Mutational analysis of a nanobody designed against dUTPase

The target is deoxyuridine 5'-triphosphate nucleotidohydrolase (dUTPase), the enzyme that hydrolyses dUTP to dUMP and pyrophosphate. The site considered here is a surface made up of β-strand residues and neighboring loops.

Target sequence: MHVLLKPSNDDVKSLYVDHKSFYEGDSGLDLFCIEDQTIEPHHTVTVNLGIRVSAFETLENGMLGKSVGWLLFPRSSISKTPLRLSNSVGVIDAQFRGELRLSLDNIKDFPYTIKRGDRLVQMVSYDGKEITFKVVDELDETVRGSKGFGSTGR

The binder is a 125-residue nanobody (VHH) with three antigen-binding loops, CDR1, CDR2 and CDR3.

Starting sequence: QVQLVESGGGLVQAGGSLRLACIASGRTNSIFVMAWFRQAPGKEREFVAAISDIVSSTYYGESVKGRFTISRDNAKNTVYLQMNRLKPEDTAVYFCAASTRYRGNIDTEETYSFWGQGTQVTVSS

Folding the sequences together gives this model.
């Protein structure tokens, strides 16, 4: 799976300039927290990741195929924090181009501060194969456009 | 937008080697694929080799497989074509090309929007 990644600004872009798309043995692409944010005990908060992405299958001819959906997973490091993803796993539709956001619960009795550069979550492909990415200035346009988290109801 | 400048062409005996370079400038972060094409006198331009940012892979025309190697130095925005075991049939003008499109056929001219001016390679028998 190949990912086009659009940072919202240069500060977010700087987090991804030296980011490796693949470590040997890793199945996911780690995503960064973009600012310091304290989450109070037993609160749920929305955390912006400051990026928009499009994911594609890769073709044997060296070009991109169709847009694909992907999964937003927690990293194993989240287990050492009081934070949990409210939805456990995010299913990201193939046509989604909105800014990525997390919904995080603090499930313990003390506040926790996430820091800029923390990696709490990762992108995972449906088949678990390696993910490559390229930082771009513009994403492709879709019929769905930039619809946000929770825009479909419930 | 994107500018491409080739270098490294020249005259070489059959069986010899040359290394071509293509330096990209301008909006190089928009490039997904870089390629080499060649045109011999009286012939259509043909695909030689390509390197994709998308899949980190290299592609070769059948007539050059095993003899030519394409590589990239991202720090210098430069793509190289190492040409070994050169034959008189390799005599052509070699063109560097770049695509800012992530869809298309990697071996067709129409995929590439930006072209260098070409460098002459002449292989004597």
């Amino acid at each position: 799976m190949h990912v086009l990644l659009k940072p919202s600004n240069d500060d977010v872009k700087s987090l991804y300039v030296d980011h490796k798309s693949f470590y040997e043995g890793d199945s996911g692409l780690d995503l960064f927290c973009i600012e310091d944010q304290t989450i109070e005990p037993h609160h749920t908060v929305t955390v912006n990741l400051g990026i928009r992405v499009s994911a594609f299958e890769t073709l044997e001819n060296g070009m991109l195929g169709k847009s694909v959906g992907w999964l937003l997973f927690p990293r194993s490091s989240i287990s050492k924090t009081p934070l949990r993803l409210s939805n456990s796993v995010g299913v990201i539709d193939a046509q989604f181009r909105g800014e990525l956001r997390l919904s995080l619960d603090n499930i313990k009795d003390f506040p926790y501060t996430i820091k800029r550069g923390d990696r709490l979550v990762q992108m995972v492909s449906y088949d678990g194969k390696e993910i490559t990415f390229k930082v771009v200035d513009e994403l492709d346009e879709t019929v769905r456009g930039s619809k946000g988290f929770g825009s479909t109801g419930r | 937008q994107v500018q491409l400048v080739e270098s490294g062409g020249g005259l070489v005996q059959a069986g010899g080697s040359l290394r071509l370079a293509c330096i990209a400038s301008g909006r190089t972060n928009s490039i997904f694929v870089m390629a080499w094409f060649r045109q011999a006198p009286g012939k259509e331009r043909e695909f030689v080799a390509a390197i994709s940012d998308i899949v980190s892979s290299t592609y070769y025309g059948e007539s050059v497989k095993g003899r030519f190697t394409i590589s990239r130095d991202n720090a210098k925005n430069t793509v190289y074509l190492q040409m070994n075991r050169l034959k008189p049939e390799d005599t052509a003008v070699y063109f560097c090309a770049a695509s800012t499109r992530y869809r298309g056929n990697i071996d067709t001219e129409e995929t590439y929007s930006f072209w260098g001016q070409g460098t002459q390679v002449t292989v004597s028998s």

All structures and binding outcomes described here are computed, not measured. Residues are numbered sequentially along each chain, not by an antibody scheme. Each round mutates the best design so far, called the template, and is compared with it. The initial template is the starting design, which cannot be placed on the target with confidence.

Round 1. The combination of S52H, D53Y and Y102V is predicted to be unfavorable for binding. It puts two rings in place of small polar side chains in CDR2 and trades a CDR3 aromatic for a short, branched valine. Neither design has a reliable position on the target, so the decline cannot be traced to a contact or to any one mutation. The template is unchanged.

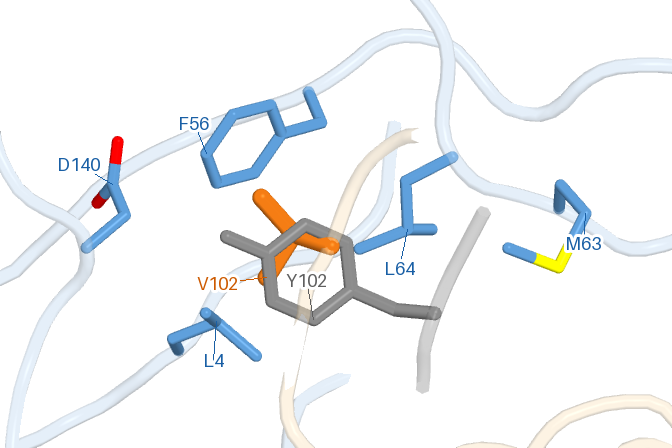
Y102V is shown with target Phe56, Met63 and Leu64, the old side chain in gray, the new one in orange and target residues in blue. Here and below, any dashes link polar atoms that lie close in one sampled model; a bond that most other predictions lack is treated as absent in the text.

Round 2. Here F32W, R103E and G104H are examined. Modelled binding to the target is diminished by them. The set enlarges a CDR1 aromatic, reverses a CDR3 charge and replaces the flexible glycine beside it. Any of these could be costly, but the binding geometry is uncertain before and after, and none can be singled out. All three are discarded.

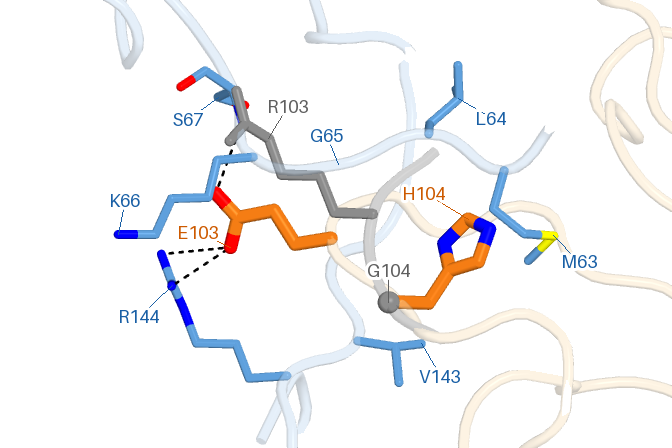
R103E and G104H are shown on superposed designs, with target Met63 to Ser67, Val143 and Arg144.

Round 3. Following N29K, this binder is predicted to bind the target about as strongly as before. A short, neutral amide in CDR1 becomes a long, positively charged side chain, and the nanobody still has no well-defined placement. The template keeps Asn29.

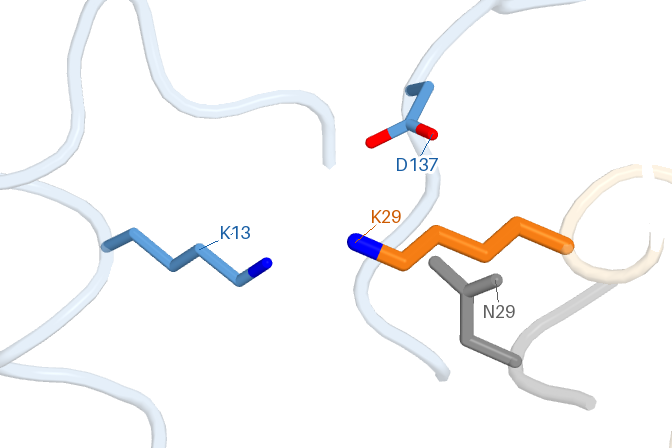
N29K is shown with target Lys13 and Asp137.

Round 4. The change is I54Q, and its computed effect is a looser hold on the target. Glutamine replaces a branched hydrocarbon in CDR2 with a polar group that is more costly to bury. Loss of hydrophobic surface is a possible cause, although neither model is dependable enough to show a lost contact. The template keeps Ile54.

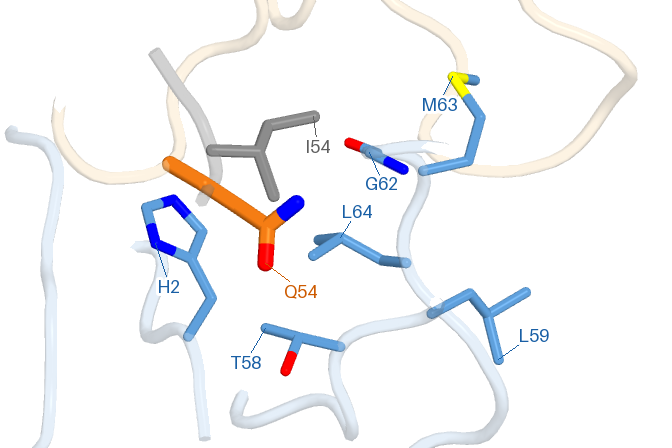
I54Q is shown with target His2, Thr58, Met63 and Leu64.

Round 5. R27Y is expected to leave the stability of the complex essentially unchanged. CDR1 gives up a positive charge for an aromatic ring. Because the binder's orientation is unresolved with either residue, the result says little about what this position would prefer in a formed interface. The mutation is not adopted.

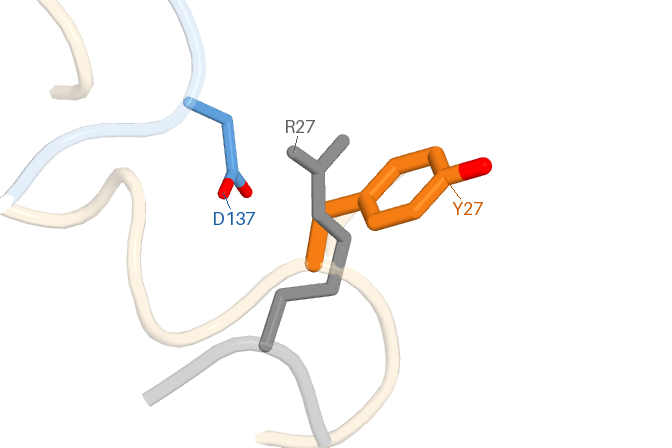
R27Y is shown with target Asp137.

Round 6. The modelled outcome of D53N is a complex about as stable as before. The mutation removes a negative charge from CDR2 while preserving side-chain shape. No contacts can be assigned to the template's Asp53, and Asn53 in the variant has no consistent partner on the target, which fits the lack of effect. Asp53 stays in the template.

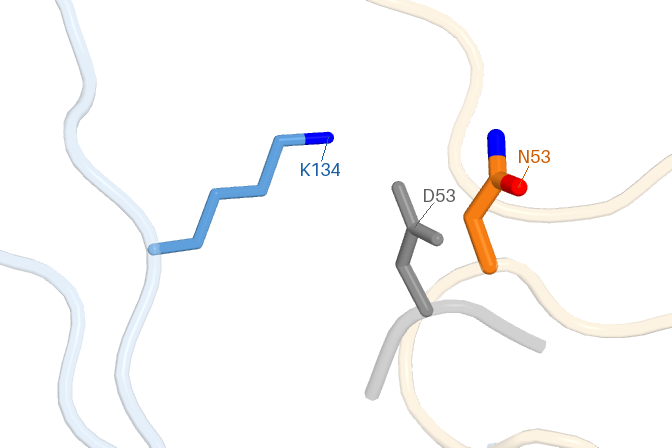
D53N is shown with target Lys134.

Round 7. The combination of R101K, Y102S and G104A is predicted to be unfavorable for binding. CDR3 keeps its charge but loses an aromatic ring and some of the backbone freedom that glycine allows. With neither design convincingly docked, contacts do not explain the result. The set is dropped.

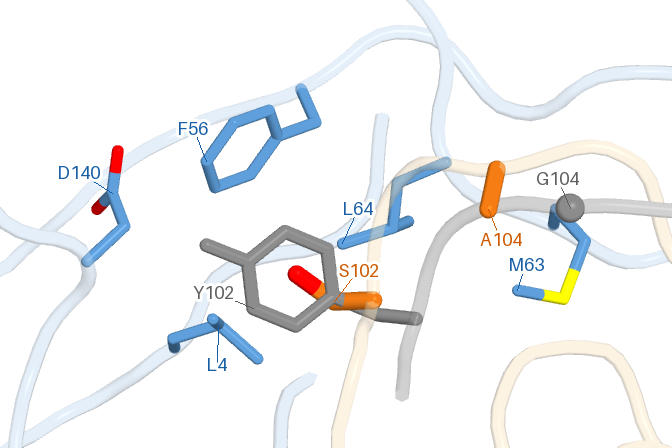
Y102S and G104A are shown with target Leu4, Phe56, Met63 and Leu64.

Round 8. Here R103Y is examined. Computed binding to the target is diminished by it. A flexible, charged CDR3 side chain becomes an aromatic ring with a hydroxyl tip. The loss belongs to this mutation alone, but its structural cause is unclear, since both placements are uncertain. The template keeps Arg103.

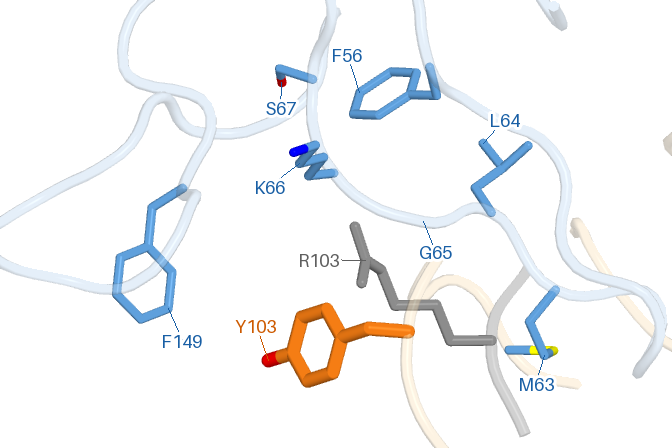
R103Y is shown with target Phe56, Met63 to Ser67 and Phe149.

Round 9. Following I31Q, V33M and S52W, this binder is predicted to bind the target more weakly. CDR1 gains a polar amide and a longer hydrophobic side chain, while a small CDR2 serine becomes a bulky tryptophan. Crowding is conceivable, but there is no trustworthy interface in which to check it, and the three effects cannot be separated. None is retained.

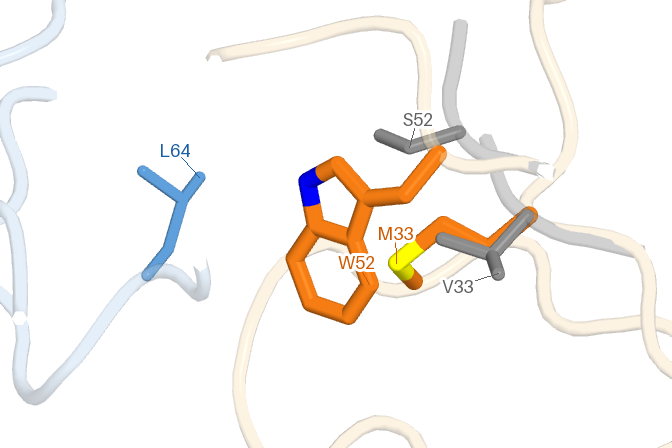
S52W and V33M are shown on superposed designs, with target Leu64.

Round 10. The change is Y102P, and its computed effect is a tighter hold on the target. Whereas the template has no settled position, the variant adopts a defined one. Pro102 in CDR3 rests against target Leu64, and the backbones of the two residues share a hydrogen bond. Proline has no amide hydrogen, so it takes part through its carbonyl oxygen. Its ring also restricts backbone rotation, which plausibly holds CDR3 in a shape that matches the target loop. The variant becomes the template.

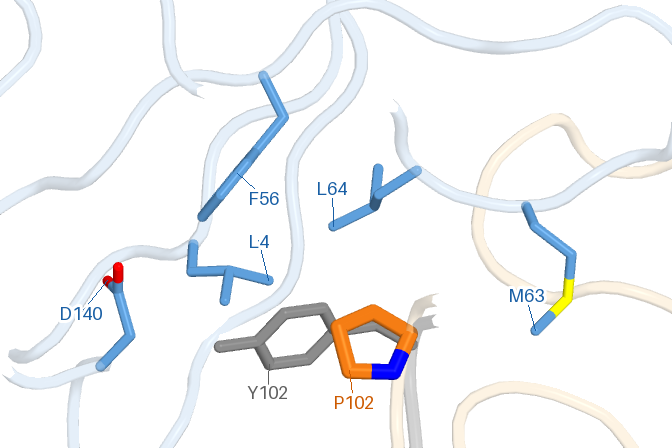
Y102P is shown with target Leu4, Phe56, Met63 and Leu64.

Round 11. V55H is expected to leave the strength of the complex about the same. Val55 in CDR2 lies against target Thr58 and Gly62, whereas the more polar histidine makes no persistent contact. Losing this packing at little cost suggests that it is a minor part of the interface. The template keeps Val55.

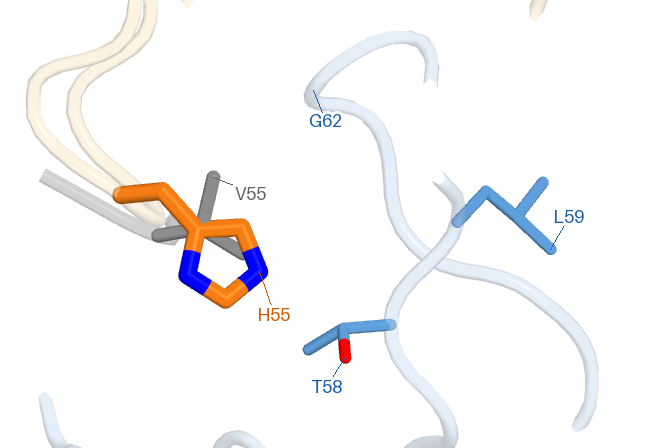
V55H is shown with target Thr58, Leu59 and Gly62.

Round 12. The modelled outcome of S56N is a more stable complex with the target. Ser56 in CDR2 has no regular partner, while asparagine just grazes target Glu130 and Thr132. The longer amide may suit these polar neighbors by reaching a little farther, although such light contact explains the gain only in part. S56N joins Y102P in the template.

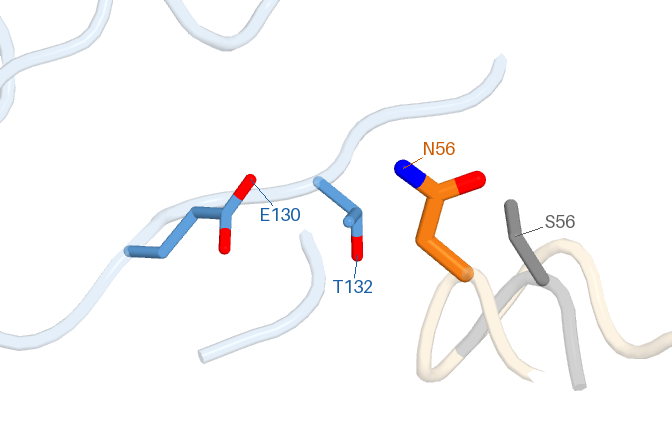
S56N is shown with target Glu130 and Thr132.

Round 13. R103F is predicted to be favorable for binding. Arg103 in CDR3 lies along target Leu64 and hydrogen bonds to the backbone of target Gly65. Phenylalanine gives up that bond but sits against a wider hydrophobic patch, formed by target Phe56, Leu64 and Val143. A hydrogen bond from the backbone of binder Ile54 to target Thr132 is also lost, so the added nonpolar packing appears to outweigh the polar losses. Tyrosine fares differently in round 8, perhaps because its hydroxyl is hard to bury or because that template lacks Pro102 and a defined interface. R103F is carried forward.

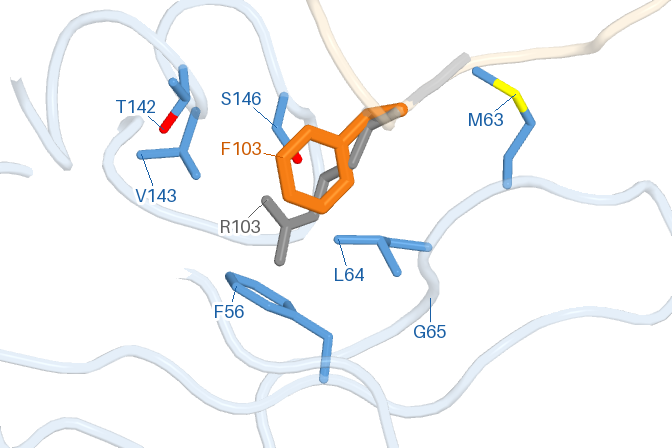
R103F is shown on superposed designs, with target Phe56, Leu64, Gly65 and Val143.

Round 14. Here P102Y, G104V and S113A are examined. Computed binding to the target is greatly diminished by them. In the template, Pro102 packs and hydrogen bonds with target Leu64, Gly104 brushes target Asn61 and Met63, and Ser113 makes no lasting contact. The variant can no longer be placed reliably at all. Removal of the proline is the likeliest cause, since it reverses round 10, but the other mutations may contribute, particularly a branched valine in place of glycine. The template is unchanged.

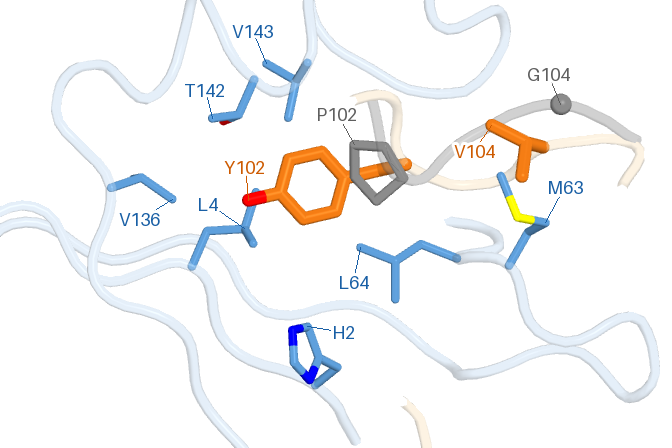
P102Y and G104V are shown on superposed designs, with target Leu4, Met63, Leu64 and Val143.

Round 15. Following V33A, R101S and N105G, this binder is predicted to bind the target more strongly. Each side chain shrinks, yet its partner stays the same. Ala33 in CDR1 still lies against target Met63, and in CDR3, Ser101 and Gly105 still make only glancing contact with target Met63 and Asn61, respectively. The contacts therefore do not explain the gain. Smaller residues may let the loops settle more easily, but no single mutation can be credited. All three are kept.

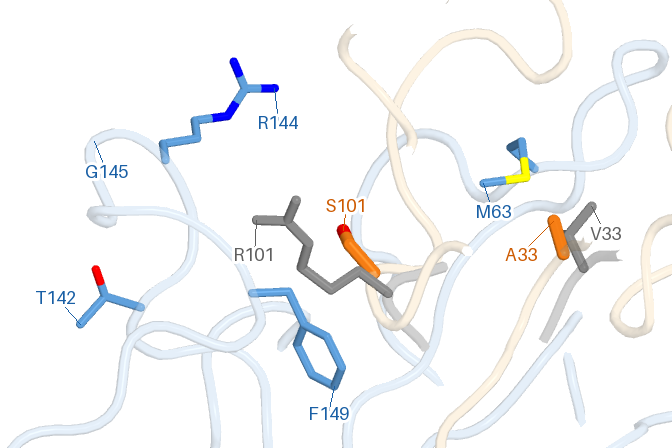
R101S and V33A are shown with target Met63, Thr142, Arg144 and Phe149.

The best design overall is the product of round 15, carrying V33A, S56N, R101S, Y102P, R103F and N105G. Its predicted binding is far better than that of the starting design, and its interface is modelled with moderate confidence.

Final sequence: QVQLVESGGGLVQAGGSLRLACIASGRTNSIFAMAWFRQAPGKEREFVAAISDIVNSTYYGESVKGRFTISRDNAKNTVYLQMNRLKPEDTAVYFCAASTSPFGGIDTEETYSFWGQGTQVTVSS

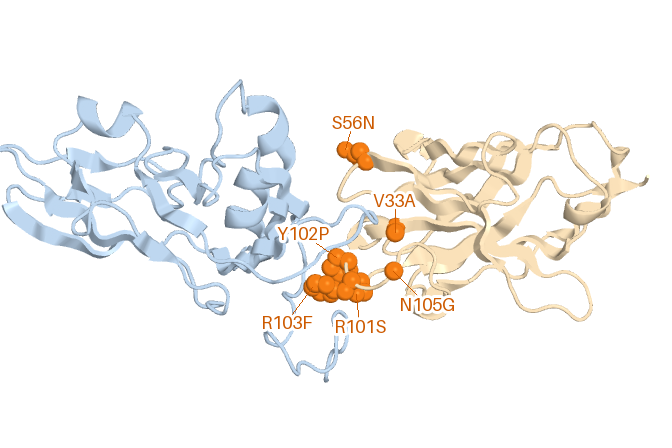
The whole final complex is shown with the target in pale blue, the binder in pale orange and the side chains that differ from the start as orange spheres.

The predictions favor a binder that grips the target loop from Glu60 to Leu64 through backbone hydrogen bonds and hydrophobic packing. The clearest preferences lie in CDR3: proline at position 102, pairing with target Leu64, and phenylalanine beside it at 103, covering target Phe56 and Leu64. Aliphatic side chains extend this surface, with binder Ile106 against target Asn61 and Met63, Ala33 against target Met63, and Ile54 against target His2, Met63 and Leu64. In CDR2, the hydroxyl-bearing Ser52 and Tyr59 both bond to the backbone of target Gly62, and Tyr59 also to that of target Glu60.

CDR1 holds an adjoining patch. Binder Arg27 forms a salt bridge with target Asp137, the backbones of binder Asn29 and Ile31 bond to target Lys134, and binder Phe32 lies against target Leu4 and Lys134. These contacts are of uncertain weight, because their positions are varied only before a defined interface appears.

Elsewhere on the binder, the predictions favor asparagine at 56 and, as a group, small residues at 33, 101 and 105, while position 55 tolerates histidine. They argue against glutamine at 54, against assuming that tyrosine can stand in for phenylalanine at 103 and, on the weaker evidence of combined mutations, against enlarging Ser52 or Gly104. Above all, they argue against giving up the binder's Pro102.